# Tuning a nanobody against a DUF2470 protein

An asparagine sits near the end of a helix, just ahead of two leucines and a valine. This is where our nanobody meets its target, a DUF2470 domain-containing protein from Alteromonadaceae. Every structure and effect on binding here is computed, not measured.

Target: MNHSELEKVTWEKQAIDVFIQWYNSNHTDALQFLAHNLPTKPDVSCLLEHKLVDIEIAHLYGSTYEAKQILGKELNANTREELTFLEQKQDVDSRLVEALNRILMNKSTKFYDSECTWLVIRNAHPAWNSRFISRFTNLLVIPKDHPFEKIWIIGDIDAQSGVLQLFPNQQNGCQQ

Starting nanobody: EVQLVESGGGLVQAGGSLRLSCVASGITLGNTTNAWYRQPPGNERDWVATIHYGNENYADSVKGRFTVSRDNAKNTLYLQMNSLEPEDTATYYCWDLANSIWGQGTLVTVSS

Modelled complex:
Amino acid sequence: MNHSELEKVTWEKQAIDVFIQWYNSNHTDALQFLAHNLPTKPDVSCLLEHKLVDIEIAHLYGSTYEAKQILGKELNANTREELTFLEQKQDVDSRLVEALNRILMNKSTKFYDSECTWLVIRNAHPAWNSRFISRFTNLLVIPKDHPFEKIWIIGDIDAQSGVLQLFPNQQNGCQQ
Amino acid sequence: EVQLVESGGGLVQAGGSLRLSCVASGITLGNTTNAWYRQPPGNERDWVATIHYGNENYADSVKGRFTVSRDNAKNTLYLQMNSLEPEDTATYYCWDLANSIWGQGTLVTVSS
């Protein structure tokens, strides 16, 4: 495993740990981490009670520029300030929505060797959270024949603002 | 110079149909995210439909009646509106996400 792959697995483990902690605090059925998978399967396997659920993980960074800032540095105060300053500029909805729609398209068109797959998207952009993201769900488009039983968005790096269930849609997005 | 120009609005009886067009110039729509919004008289702008590649999302109030589509050869976004109701009366706007640009709008009036 090269350096880039080790970083990816580390981010995936952090994401699944945050998701499991949130899930178990908010649901009566229990989710447990089982294993990291090889690249031909979803990223991780979990047990939901007694059922195998495989979970594909993606991170939301925003634009290419924002992704480079987040991935290239620890999220220190200066990096957070730069990202917050960009938030004050125009086209914030374009950056967020474009990144999410790209993730949804790219993940939904892959084949997963799995009987039950969830997609978990974790927001890594420090200026965004669940409340902000929820304002734009109308502009998100999930391919009709996507392979996921559920699609979730972790609103921030540690799920402090919670997790949105994008599919199945239990509360269709607010109109803007 | 970048423009979105809607057309196809007008007066139609309830139960009727209209097709709106939105021609883009100065930009290429491609497979990017585009949307239709509408503004009823005296109200705020409401989301109607979104398209990304060939995939679509609709407001509950129009699901099954409206269809968004795009013809990349003509650089044109469409909204096919069927089974129109008086509540569909509004100025309809197309919107391009990548450039954050609105069209000028086209008025649709649905009479009972």

Numbering runs sequentially along each chain, with no antibody scheme. Each mutant is built on and compared with the template, the best design so far.

## 1. T33->Y + T50->Y

Does this pair gain affinity?

Prediction: No, affinity falls sharply.

In the template, CDR1's T33 hydrogen-bonds to target N101. CDR2's T50 bonds to the backbone of target N138 and rests against L139 and V141. With two bulky rings, no reliable pose emerges; either could be responsible.

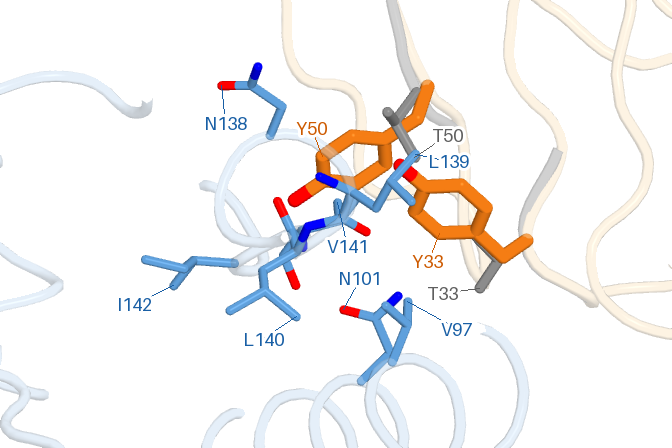
T33->Y + T50->Y overlaid on the template's pose near target N101, N138 and L139, with old side chains gray, new ones orange and target residues blue. Dashes in these pictures mark polar contacts in a single prediction; only those that persist from model to model count as bonds in the text.

## 2. T50->N + L97->Q

How does this mutant bind compared with the template?

Prediction: Much more weakly.

Asparagine keeps position 50 polar but changes its reach. Glutamine puts an amide where CDR3's L97 lies against target S94 and V97. The pose becomes uncertain, and the two effects cannot be separated.

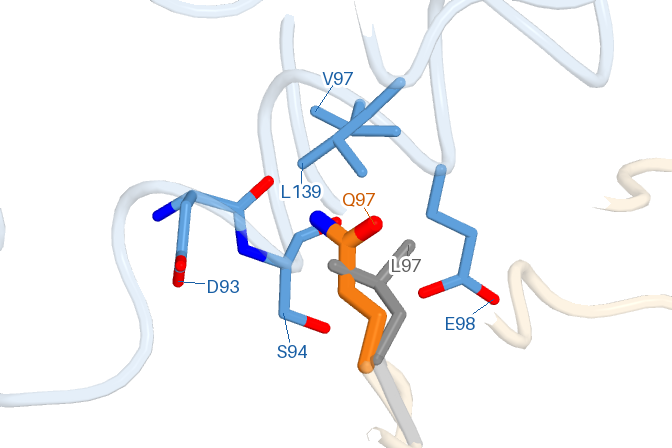
L97->Q overlaid on the template's pose near target S94, V97 and E98.

## 3. T33->I + N57->L

Should this pair go into affinity maturation?

Prediction: No, it seems to undermine binding badly.

CDR2's N57 hydrogen-bonds to the target backbone at N138 and L140. Neither new side chain can hydrogen-bond, which may explain why no convincing complex forms.

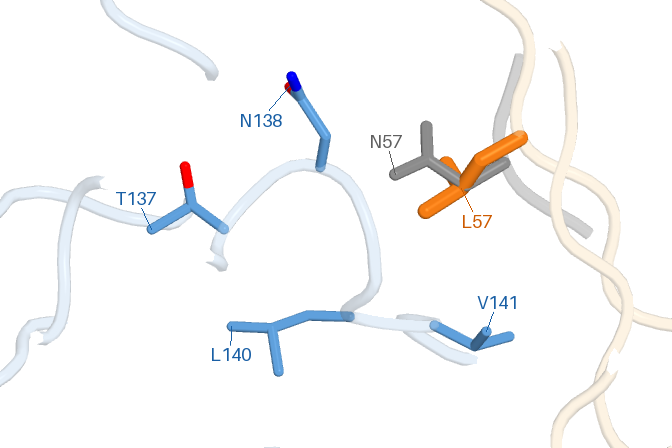
N57->L beside target N138, L140 and V141.

## 4. N57->S + L97->M

Before we order this mutant, does it hurt binding?

Prediction: Yes, severely.

Both substitutions look mild, yet the pose is unresolved. Serine may be too short for N57's backbone bonds, or flexible methionine may fit target S94 and V97 less well.

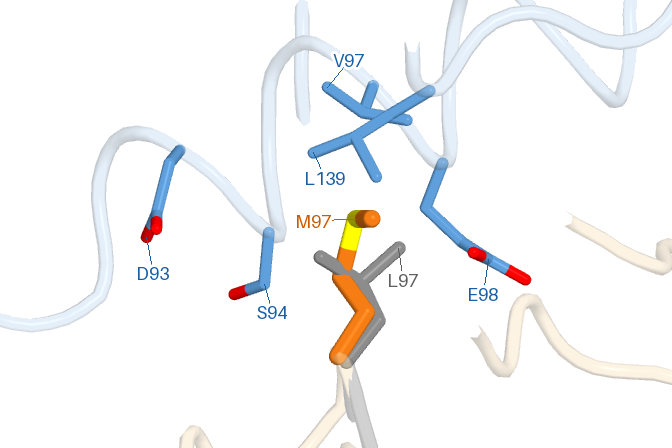
L97->M beside target S94, V97 and E98.

## 5. T50->V

Keep it or drop it?

Prediction: Drop it; binding suffers greatly.

Valine nearly matches threonine's shape but swaps its hydroxyl for a methyl, and that alone leaves no dependable pose. The bond to target N138's backbone probably matters, with a geometry that tyrosine and asparagine may also miss.

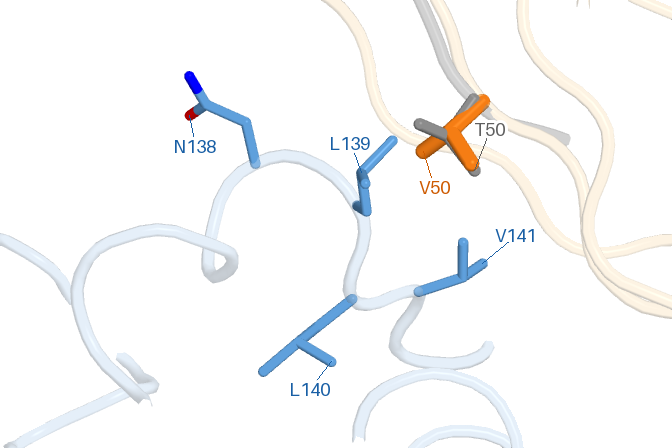
T50->V beside target N138, L139 and V141.

## 6. T50->V + H52->L

Is this a gain-of-affinity combination?

Prediction: No, it is a large loss.

CDR2's H52 lies against target N101 and V141. Leucine there does not restore a credible pose. Since T50->V is damaging alone, we learn little about leucine itself.

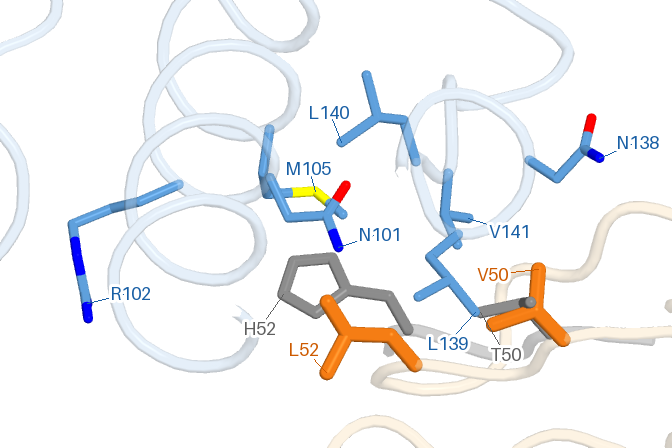
T50->V + H52->L near target N101, N138 and V141.

## 7. T33->R + Y58->H

How does this pair compare with the template?

Prediction: It binds far more weakly.

A long, charged arginine replaces the small partner of target N101, and the placement becomes unreliable. CDR2's Y58 has no lasting target contact, so suspicion falls on arginine, though neither substitution is isolated.

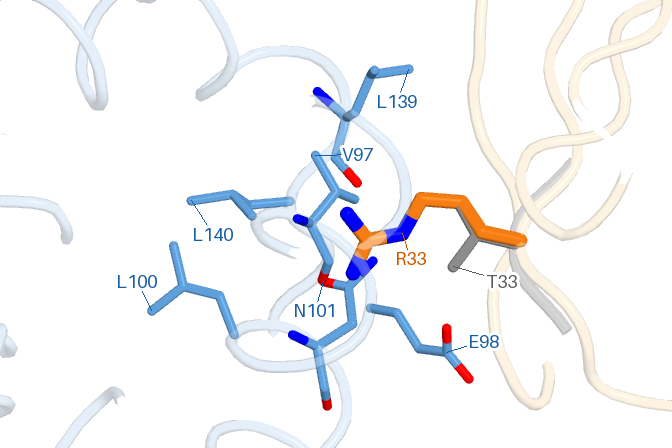
T33->R overlaid on the template's pose near target V97, E98 and N101.

## 8. T33->G

Does this substitution belong in a maturation round?

Prediction: No, it appears to weaken binding drastically.

Glycine cannot crowd anything, yet no firm pose is found. It removes the hydroxyl that bonds to target N101 and may loosen CDR1. Together with the larger replacements, this suggests a need for a small, polar side chain.

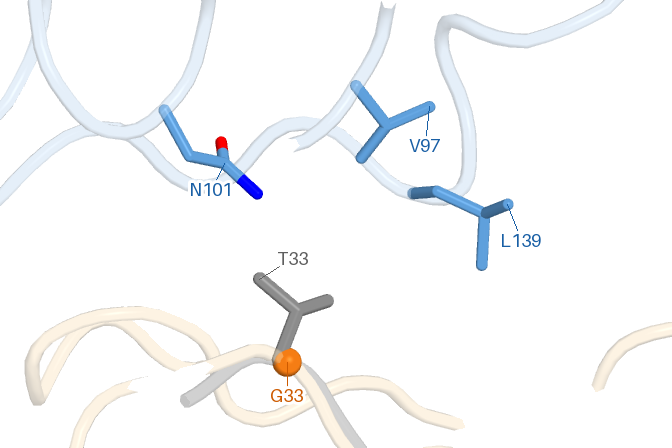
T33->G overlaid on the template's pose near target V97, N101 and L139.

## 9. A35->L + N55->M

Would ordering this pair cost us binding?

Prediction: Yes, a great deal.

CDR1's A35 only grazes target L139, while CDR2's N55 rests on target P143. Both side chains grow, and the complex no longer settles. Crowding at either position is plausible.

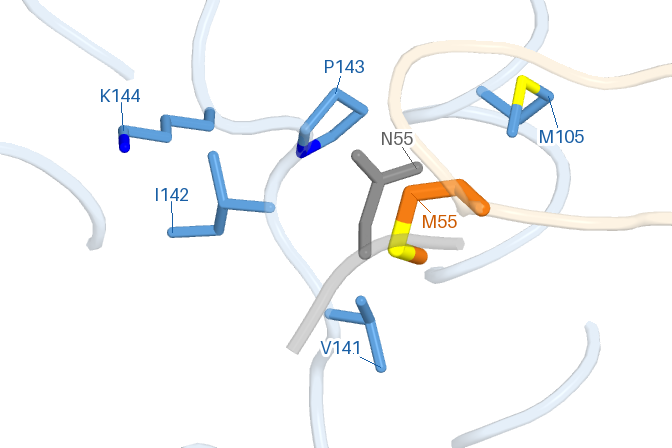
N55->M beside target V141, P143 and K144.

## 10. H52->Q

Would you keep this mutant or drop it?

Prediction: Drop it; binding declines steeply.

Glutamine retains polarity but yields no trustworthy pose. Like leucine, it lacks histidine's flat ring, which may be what fits against target N101 and V141.

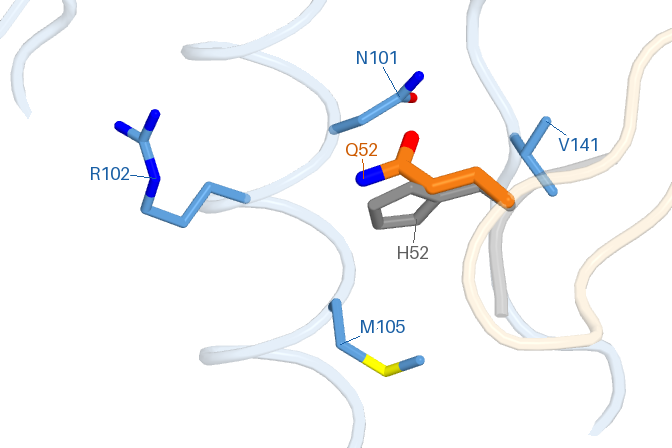
H52->Q overlaid on the template's pose near target N101, M105 and V141.

## 11. S100->N

Is this a gain-of-affinity substitution?

Prediction: Yes, affinity improves.

CDR3's S100 just brushes target D93. The longer asparagine donates a hydrogen bond to D91 in a target loop, a plausible source of the gain. This mutant becomes the template.

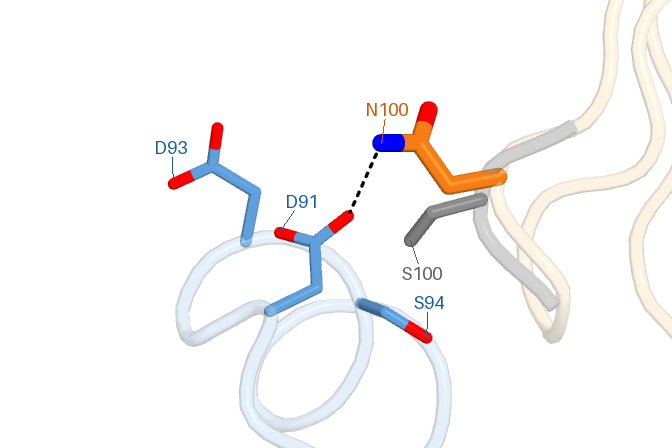
S100->N beside target D91, D93 and S94.

## 12. T32->S + E56->T

How does this mutant bind relative to the template?

Prediction: More tightly.

CDR1's position 32 skims target E98 both before and after. CDR2's E56 lightly touches target V141 and K144, whereas threonine reaches only V141. The nanobody's N100 even loses its bond to target D91. These contacts do not explain the gain, and neither substitution can claim it alone. Both join the template.

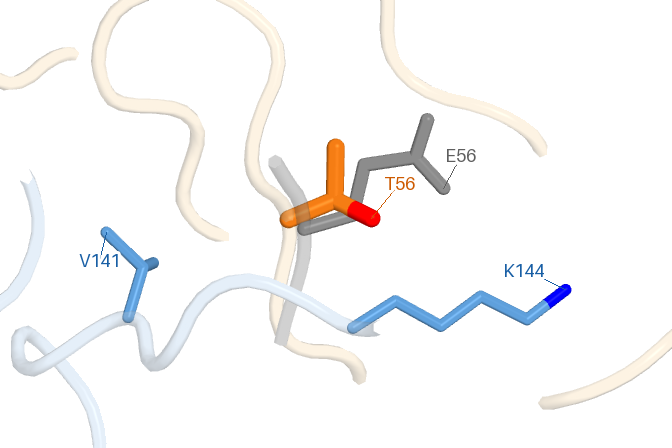
E56->T beside target V141 and K144.

## 13. N55->A + L97->N

Should this pair go forward for maturation?

Prediction: Optional; binding seems unaffected.

Alanine keeps N55's current contacts with target V141 and P143 and adds I142. Asparagine retains L97's backbone bond to target S94 and its packing against S94 and V97, while adding hydrogen bonds to S94's backbone and E98.

Nearby, the nanobody's T33 now touches target V97, and its A98 backbone bonds to target E98. With no net predicted benefit, the template stays.

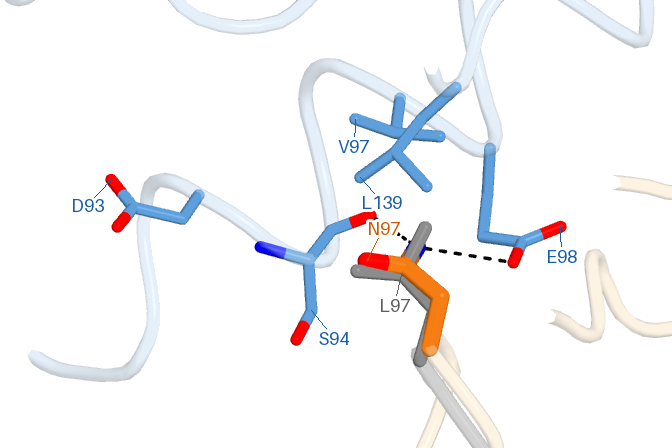
L97->N beside target S94, V97 and E98.

## 14. N31->D

Before it goes on the order sheet, does it hurt binding?

Prediction: No, it is essentially neutral.

CDR1's N31 makes no consistent target contact. Aspartate complements target R102 in charge but meets it only glancingly, probably too little to matter. The template is unchanged.

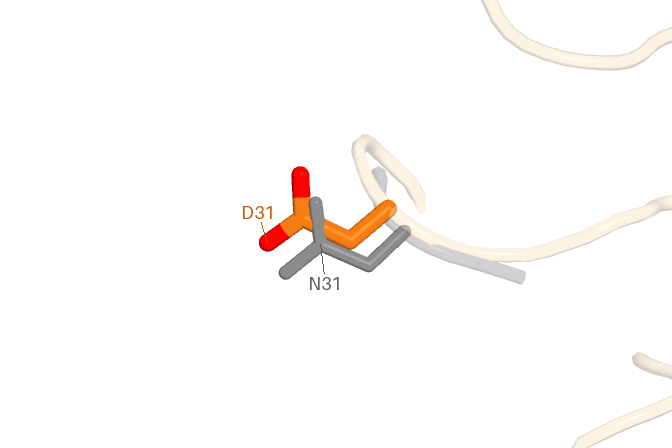
N31->D, with no target residue close enough to be drawn.

## 15. L97->N

Keep or drop this substitution on its own?

Prediction: Either way; binding hardly shifts.

Asparagine again adds bonds to target E98 and the S94 backbone, and the nanobody's T33 again meets target V97. Those bonds may merely offset the cost of stripping water from an amide and giving up leucine's hydrophobic surface. The template keeps leucine.

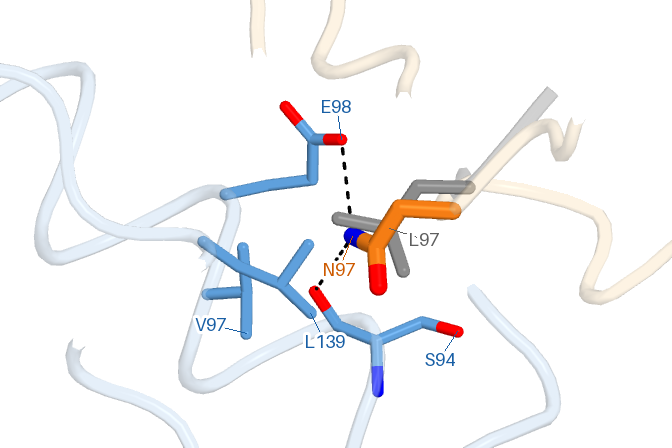
L97->N beside target S94, V97, E98 and L139.

## The resulting design

The best design is mutant 12, carrying T32->S + E56->T + S100->N. It has a confidently modelled interface and is predicted to bind far better than the starting nanobody.

Final nanobody: EVQLVESGGGLVQAGGSLRLSCVASGITLGNSTNAWYRQPPGNERDWVATIHYGNTNYADSVKGRFTVSRDNAKNTLYLQMNSLEPEDTATYYCWDLANNIWGQGTLVTVSS

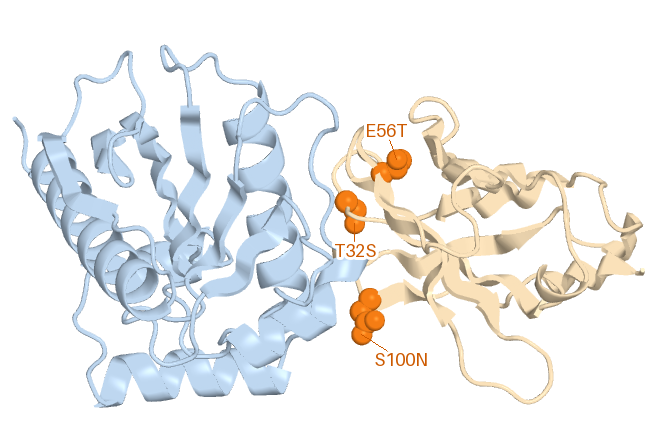
The final complex, with the target pale blue, the nanobody pale orange and side chains that differ from the start as orange spheres.

## What this target wants

The predictions favor small, precisely placed polar side chains. The nanobody's T33 bonds to target N101 and, in the final design, E98, while T50 bonds to the N138 backbone. H52 sets its ring against target N101, M105 and V141. Avoid replacing these three, since even a single substitution at each brings a large predicted loss. N57, which bonds to the target backbone at N138 and L140, also looks worth keeping, though it is changed only in pairs.

Around them, the nanobody's W47, Y53 and W95 cover target N138, M105 and L139, respectively. These large aromatics remain untested. Position 97 accepts leucine or asparagine, and alanine is tolerated at 55 alongside the latter. Enlarging 35 and 55 together is disfavored.

The predicted gains come from the lightly touching rim: asparagine at 100, and serine at 32 paired with threonine at 56. Preserve the central contacts, vary the edges, and do not assume that an extra hydrogen bond improves predicted binding.